# Tuning a nanobody against acylphosphatase

The target, acylphosphatase: MIRTHVTVHGLVQAVGFRYYARAEAQRLGVSGWIRNRVDGAVEAEIEGDEAAVDAMLGWLDEGPPGANVTSISTTEVPPTGERGFHVTG

The starting nanobody, numbered sequentially rather than by an antibody scheme: QVQLQESGGGLVQPGGSLRLSCAASGRLLGIRYMSWFRQAPGKEREFVATAKWYSDKTFYADSVQGRFTVSRDNAKNTVYLQMNSLKPEDTAVYYCAIALISSGYGEYDYWGQGTQVTVSS

This is the structural model for those sequences.
């Protein structure tokens, strides 16, 4: 189990990013949360086994149709045992 | 410590084929794509091909389009380059490289030491 803090920059709000991300997290078995930041970025923490988190990072880097991801930042953080994937803002 | 090891280079006649492999060892998280570059003597290193790690998208330099095929095996952290219809102009040291999601687009974080491909009659 690993957990990663992620910030996604670009044209990433108002394109359904959080909705698509939750669907993908559920498909991959990834837990955590995702929110829109006031600066226009999308921020998340994702937790799961290494293969699941890695696949979710690849998805976040691409984004859903209509998104334009220009940069992504990642930092490994301690796992919390969170269950489910929540849209929190 | 991430290390990349290329293999499969060698001497081949024009029109021949070679298959290069590049295996990554060490802990890798967040691979964006793995790519092949080449450098001929006296020239700058040039892009050859890339495979996105979590999609089926591939990209090729115009000079190799239709002759080279890049593929990957995510379970082995390995990328391959199938080189067909080789020409003397393909003679170079071939390098593999990894781009991480956390890096800027067009930036590569890890490079192999290279494998020599020589196309000569």
């Amino acid at each position: 189990m690993i957990r990663t803090h992620v910030t996604v920059h670009g044209l990433v709000q108002a394109v359904g990013f959080r909705y698509y991300a939750r669907a993908e997290a559920q498909r991959l078995g990834v837990s955590g949360w995702i929110r829109n930041r006031v600066d226009g970025a999308v921020e998340a923490e994702i937790e799961g086994d290494e293969a699941a988190v890695d696949a979710m990072l690849g998805w976040l880097d691409e984004g859903p149709p209509g998104a334009n991801v220009t940069s992504i930042s990642t930092t490994e953080v301690p796992p919390t045992g969170e269950r489910g994937f929540h849209v929190t803002g | 410590q991430v290390q990349l090891q290329e293999s499969g280079g060698g001497l081949v006649q024009p029109g021949g084929s070679l298959r290069l492999s590049c295996a990554a060892s060490g802990r890798l998280l967040g691979i964006r794509y793995m790519s092949w570059f080449r450098q001929a003597p006296g020239k700058e290193r040039e892009f050859v091909a890339t495979a996105k790690w979590y999609s089926d998208k591939t990209f090729y330099a115009d000079s190799v389009q239709g002759r080279f095929t890049v593929s990957r095996d995510n379970a082995k952290n390995t990328v391959y380059l199938q080189m067909n219809s080789l020409k003397p102009e393909d003679t170079a040291v071939y390098y593999c490289a990894i781009a991480l999601i956390s890096s800027g687009y067009g930036e590569y974080d890890y490079w192999g030491q290279g494998t020599q491909v020589t196309v000569s009659s």

All structures and outcomes described here are computed predictions, and none has been measured in the lab.

## 1. Leu29Phe

The first mutation, Leu29Phe in CDR1, was predicted to be highly advantageous and gave a new lead. Leucine had rested against the target's strand residue Ile2 and its helix residues Asp54 and Leu57. Phenylalanine kept those partners and also reached Glu50 and Val53. The broader ring probably covered this partly hydrophobic patch between strand and helix more completely.

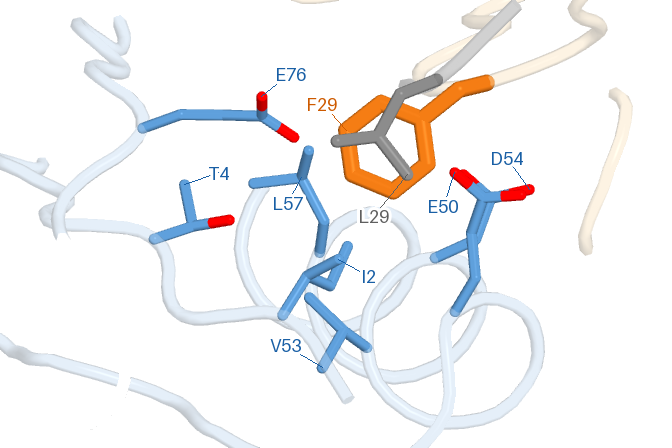
Leu29Phe, with the old side chain in gray, the new one in orange, and target residues including Ile2, Val53 and Leu57 in blue. Dashes in these pictures mark polar contacts in a single prediction; a bond that most other predictions lack is treated as absent in the text.

## 2. Ile101Phe

In CDR3, Ile101Phe was predicted to be tolerated, with no clear gain, so the current lead stayed. Isoleucine had touched the target's Leu57, Asp61 and Ile72. Phenylalanine traded Leu57 for Thr74, with which it formed a backbone-to-backbone hydrogen bond. Among other shifts, the salt bridge to target Asp61 passed from the nanobody's Arg32 to its Lys52. Gains and losses may simply have cancelled out.

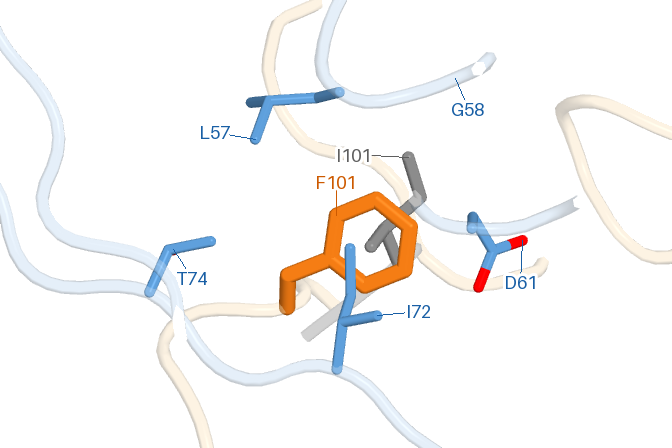
Ile101Phe beside target residues Leu57, Asp61, Ile72 and Thr74.

## 3. Tyr54His/Ile101Phe

Tyr54His/Ile101Phe came out ahead in the prediction, and both mutations were carried forward. In CDR2, His54 stayed against the target's Asp54 and Gly58, without tyrosine's hydrogen bond to Asp54 or its contact with Ala55. Phe101 this time kept all of isoleucine's partners and added target Gly58, while nanobody Lys52 gained a salt bridge to target Asp61.

Only His54 separated this candidate from the previous one, so histidine appeared to help, at least alongside Phe101. Its smaller ring may have let both side chains settle around the target's glycine.

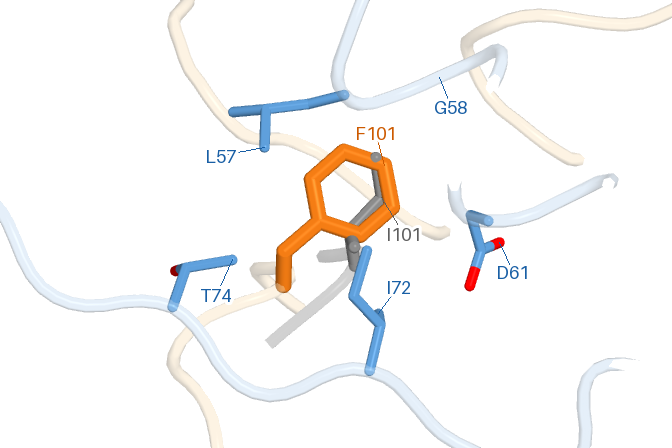
The Ile101Phe mutation of this pair, with target Leu57, Gly58, Asp61 and Ile72.

## 4. Ile31Leu/Phe101Gln

The predicted effect of Ile31Leu/Phe101Gln was strongly negative, and the pair was dropped. CDR1 position 31 only grazed target Asp54 with either side chain. Gln101 still met the target's Leu57 and Asp61 but lost Gly58 and Ile72, and nanobody Lys52 lost its bridge to Asp61. A flexible, polar amide is plausibly a poor substitute for a ring lying between hydrophobic side chains, although the two mutations were not tested apart.

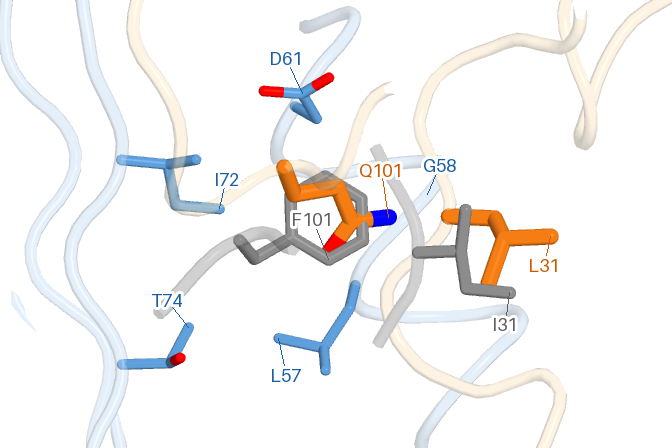
Ile31Leu/Phe101Gln, with target residues including Leu57, Gly58 and Ile72.

## 5. His54Tyr/Ser102Tyr

His54Tyr/Ser102Tyr was predicted to be severely damaging and was not kept. In the current lead, His54 lay against target Asp54 and Gly58, while Ser102 in CDR3 just brushed target Thr74. With both tyrosines, the nanobody could not be placed reliably on the target, so there were no new contacts to interpret.

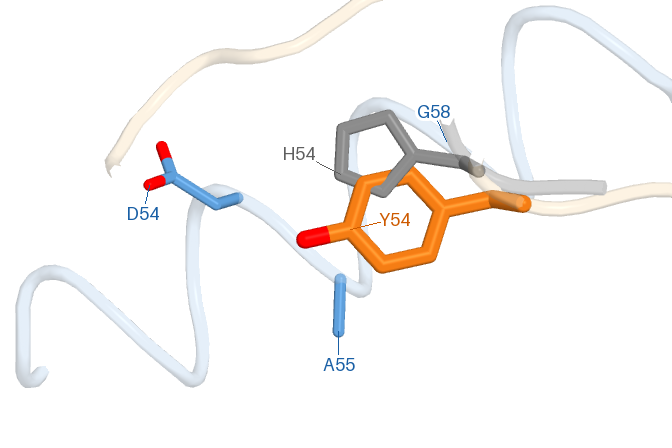
His54Tyr near target Asp54, Ala55 and Gly58.

## 6. Leu28Thr/Leu100Tyr

Leu28Thr/Leu100Tyr came out behind in the prediction, leaving the current lead in place. Position 28 in CDR1 skimmed target Asp54 before and after, and position 100 in CDR3 had no lasting contact in either form. However, nanobody Arg27 lost its salt bridges to target Glu50 and Glu76. An indirect effect on loop shape is possible, and either mutation could have caused it.

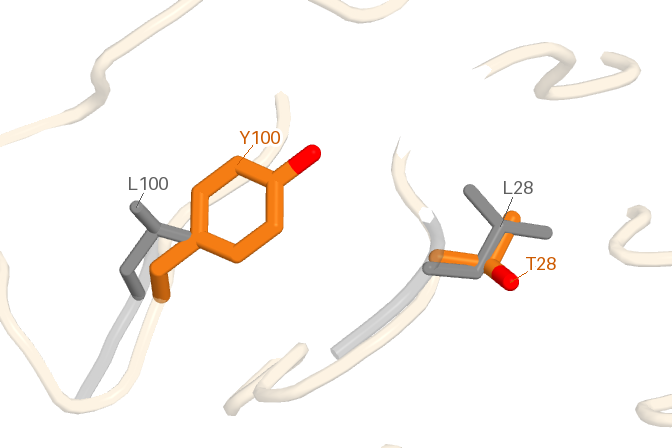
Leu28Thr/Leu100Tyr, with no target residue near enough to be drawn.

## 7. Lys52Tyr/Phe101Tyr

Lys52Tyr/Phe101Tyr was expected to reduce affinity sharply and was set aside. Lys52 in CDR2 had formed salt bridges with the target's Asp61 and Glu62, whereas the uncharged tyrosine hardly reached Asp61. Tyr101 preserved phenylalanine's packing and added a hydrogen bond to the backbone of target Gly58. The lost charge pairing is the more visible explanation, but the cost of partly burying a new hydroxyl group may also have contributed.

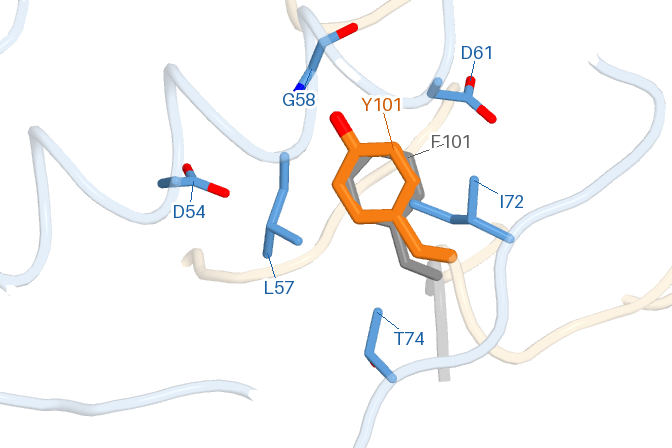
Phe101Tyr among target residues Leu57, Gly58, Asp61 and Ile72.

## 8. Phe29Ile

On its own, Phe29Ile was predicted to be harmful, so phenylalanine stayed. Isoleucine held on to the target's Glu50 and Asp54 but lost Ile2, Val53 and Leu57, which were the ring's hydrophobic partners. Nanobody Arg27 also lost its bridge to target Glu76. Being hydrophobic was apparently not enough here: a shorter side chain that branches close to the backbone seemed to lack the reach.

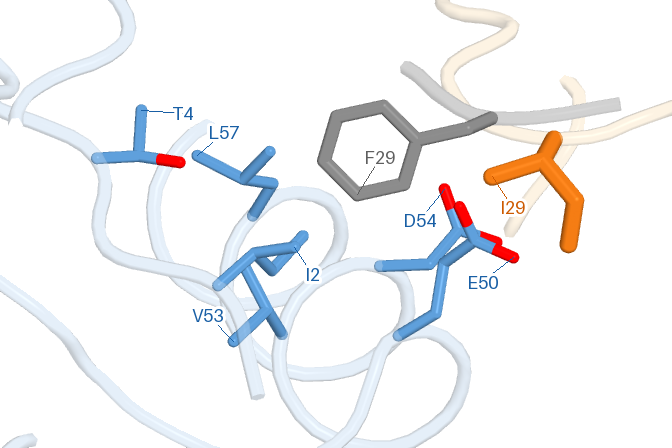
Phe29Ile facing target Ile2, Glu50, Val53, Asp54 and Leu57.

## 9. Phe29Leu/Phe101Leu

With Phe29Leu/Phe101Leu, the candidate fell far behind in the prediction and was discarded. Leu29 no longer reached target Glu50 or Val53, and Leu101 gave up target Gly58 and Ile72. The salt bridge from nanobody Lys52 to target Asp61 disappeared too. Both positions remained hydrophobic but covered less of the target, which suggests that size and shape mattered, though the loss could not be divided between them.

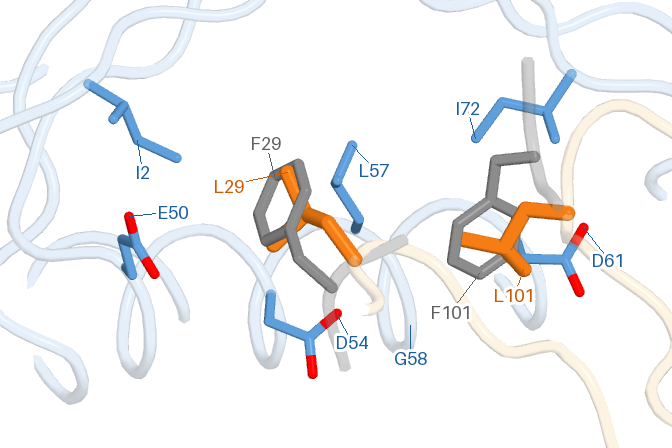
Phe29Leu/Phe101Leu, with target residues including Ile2, Leu57, Asp61 and Ile72.

## 10. Leu28Pro

Leu28Pro had a strongly negative predicted effect and was not adopted. Leucine's faint contact with target Asp54 vanished, as did the salt bridge between nanobody Arg27 and target Glu76. These changes seem small for so large an effect. Proline restricts the backbone and removes an amide hydrogen, so it may have strained the stretch of CDR1 that presents Arg27 and Phe29.

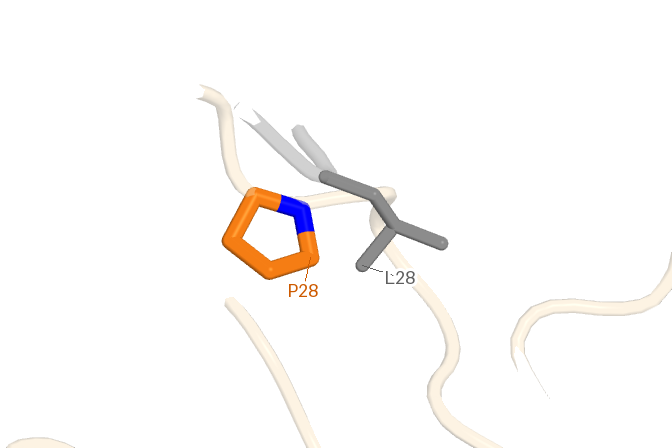
Leu28Pro, with no target residue within drawing distance.

## 11. Phe29Ile/His54Tyr

Phe29Ile/His54Tyr was predicted to be very harmful, and the current lead stood. Ile29 again lost the target's Ile2, Val53 and Leu57. Tyr54 touched target Gly58 and hydrogen-bonded to Asp54, but the salt bridges from nanobody Arg32 to target Asp61 and from nanobody Lys52 to target Glu62 were gone. The setback exceeded that of Phe29Ile alone, another hint that histidine suited position 54 better than tyrosine when Phe101 was present.

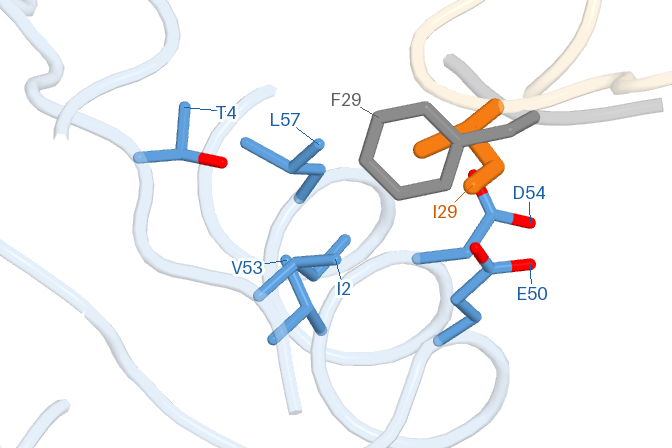
The Phe29Ile mutation of this pair, beside target Ile2, Val53, Asp54 and Leu57.

## 12. Tyr105Pro

In CDR3, Tyr105Pro was predicted to be helpful and became part of the current lead. Tyr105 had no stable contact with the target by this stage, and proline made none either. The visible gain was in CDR2, where Ser55 now leaned against target Glu62 and hydrogen-bonded to it. Proline may have stiffened CDR3 and subtly adjusted how the nanobody sat, but any such link was indirect.

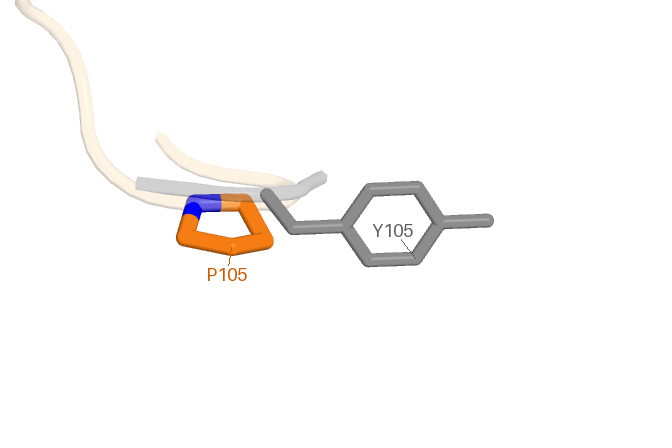
Tyr105Pro, with no target residue close enough to appear.

## 13. Arg27His/Phe29Lys

The CDR1 pair Arg27His/Phe29Lys was expected to reduce affinity greatly and was rejected. Arginine's salt bridge to target Glu50 dwindled to a glancing touch from histidine. Lys29 found a salt bridge with target Glu76 but abandoned the whole patch that phenylalanine had covered. Farther away, nanobody Phe101 lost target Ile72 and Thr74. A new charge pair apparently could not make up for these combined losses.

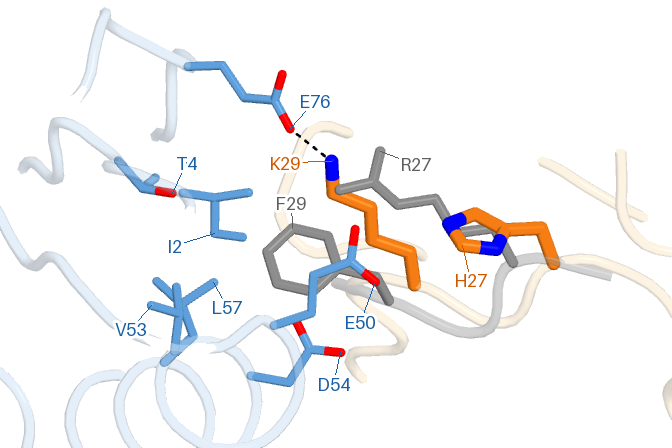
Arg27His/Phe29Lys, with target residues including Ile2, Glu50, Val53 and Glu76.

## 14. Asp56Gly/Ala99Lys

The predicted effect of Asp56Gly/Ala99Lys was positive, and both mutations joined the current lead. Neither position 56 in CDR2 nor position 99 in CDR3 engaged the target consistently, before or after, so the contacts did not explain the gain. Removing an acid and adding a lysine made the nanobody more positive, which might suit this acidic face of the target. A change in loop shape is also possible, and neither mutation can be credited alone.

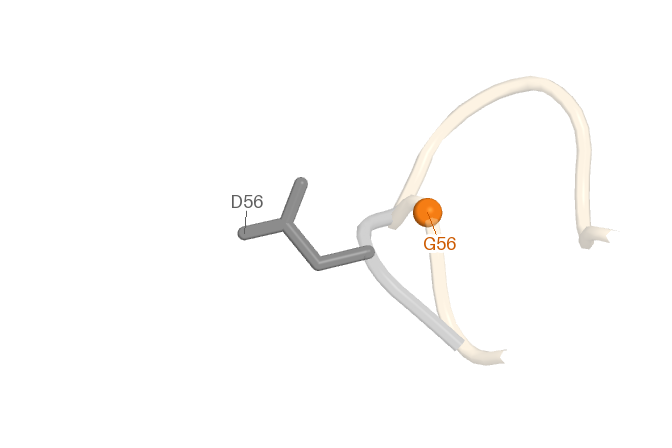
Asp56Gly, with no target residue near enough to be shown.

## 15. Phe29Thr/His54Lys

Phe29Thr/His54Lys came out far behind in the prediction and went no further. Phe29 had covered the patch around target Ile2, Val53 and Leu57. His54 had rested on target Asp54 and Gly58, and in the current lead it also hydrogen-bonded to that aspartate. No trustworthy arrangement of the new complex emerged, so the idea that losing both rings removed too much packing remains an inference.

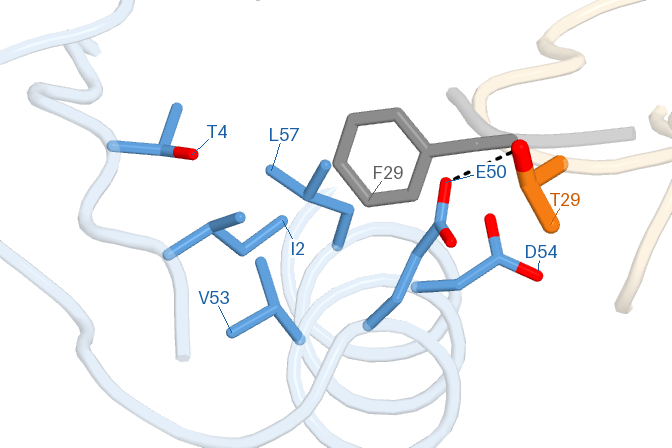
Phe29Thr with target Ile2, Glu50, Val53, Asp54 and Leu57.

## 16. His54Gly

His54Gly was predicted to be highly damaging, so histidine was retained. Without a side chain, the position lost its hydrogen bond to target Asp54 and its packing against Asp54 and Gly58. Nanobody Phe29 also slipped off target Leu57, and new contacts between nanobody Lys52 and target Asp61 did not compensate. The target's Gly58 probably leaves a shallow space on the helix that a ring can fill and another glycine cannot.

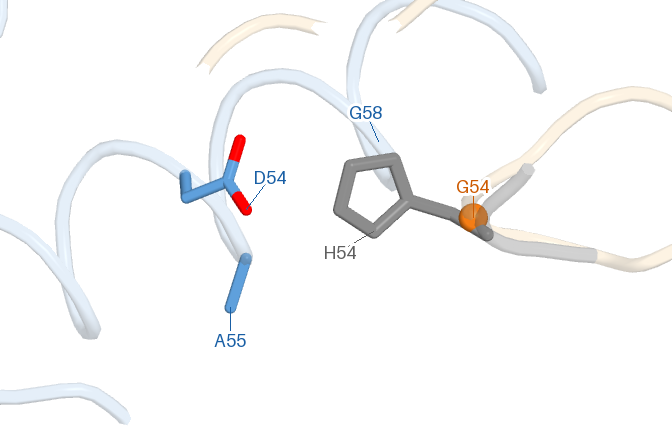
His54Gly opposite target Asp54, Ala55 and Gly58.

## 17. Phe101Arg

For Phe101Arg, the predicted effect was large and negative, and the current lead was unchanged. Phenylalanine had been lying across the target's Leu57, Asp61, Ile72 and Thr74. Arginine might look like a natural partner for Asp61, but its complex was too uncertain for contacts to be assigned. Most likely, a long, charged side chain was a poor match for the hydrophobic surface of Leu57 and Ile72.

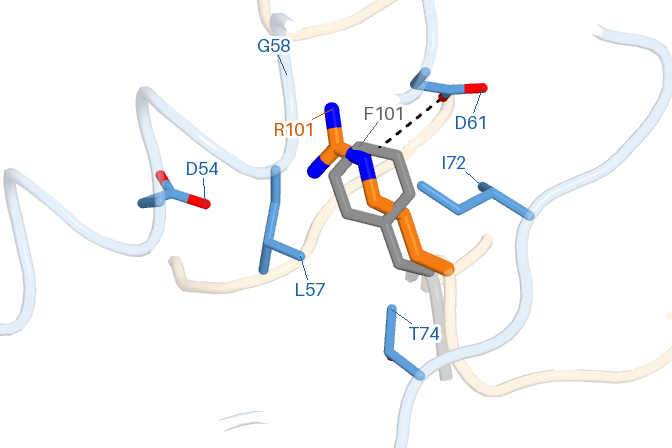
Phe101Arg with target Leu57, Asp61, Ile72 and Thr74.

## 18. Phe101Leu

Phe101Leu was expected to reduce affinity and was not carried forward. Leucine kept the target's Leu57, Asp61 and Ile72 but fell short of Thr74. Nanobody Ser102 lost its backbone hydrogen bond to that threonine, and nanobody Arg32 no longer pressed against target Asp61 and Ile72. The penalty was milder than with arginine, consistent with leucine offering suitable chemistry but too little surface.

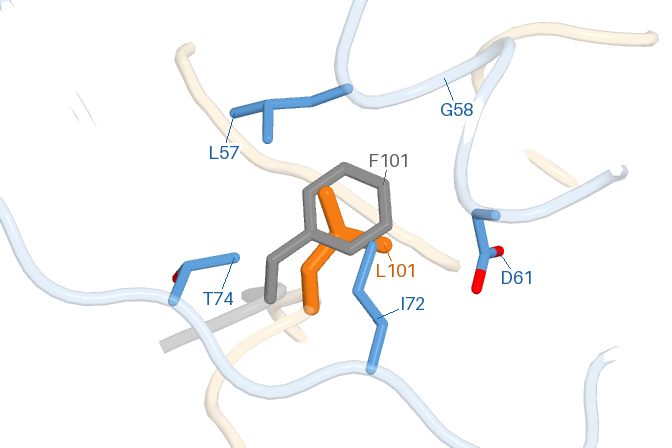
Phe101Leu alongside target Leu57, Asp61, Ile72 and Thr74.

## The best design

Candidate 14 was the best overall and came out far ahead of the starting nanobody in the prediction. It carried Leu29Phe/Tyr54His/Asp56Gly/Ala99Lys/Ile101Phe/Tyr105Pro, and its interface was modelled with confidence.

Its sequence: QVQLQESGGGLVQPGGSLRLSCAASGRLFGIRYMSWFRQAPGKEREFVATAKWHSGKTFYADSVQGRFTVSRDNAKNTVYLQMNSLKPEDTAVYYCAIKLFSSGPGEYDYWGQGTQVTVSS

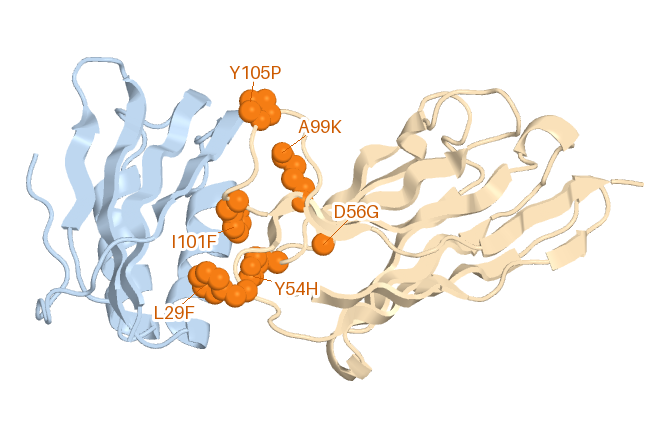
The whole final complex, with the target in pale blue, the nanobody in pale orange, and the side chains that differ from the start as orange spheres.

## What acylphosphatase wants from a binder

The predictions favor rings at nanobody positions 29, 54 and 101, set along the target's helix and neighboring strands. Phenylalanine at 29 gave the clearest single gain, reaching target Ile2, Val53 and Leu57. At 54, the preference is for a compact histidine against target Asp54 and Gly58. At 101, it is for phenylalanine spanning target Leu57 and Ile72, although that ring was no better than isoleucine while position 54 was still tyrosine.

Around these rings, the favored design meets the target's acids with positive charge. Nanobody Arg27 pairs with target Glu50, Arg32 with Asp61, Lys52 with Asp61 and Glu62, and Lys57 with Glu62. Hydrogen bonds run from nanobody Ser55 to target Glu62, and from the backbones of Gly30 and Ser102 to target Asp54 and Thr74, respectively. Away from direct contact, the predictions also favor Pro105 and the Gly56/Lys99 pair in the nanobody, for less certain reasons.

The predictions argue against shrinking either phenylalanine, putting arginine at 101, stripping the side chain from 54, or placing proline at 28. Polar replacements at 29 or 101 and the loss of Arg27 or Lys52 also look risky, though apart from Arg101 these appeared only in paired mutations. Even on this acidic surface, the predictions favor keeping the rings in place and arranging positive charge around them.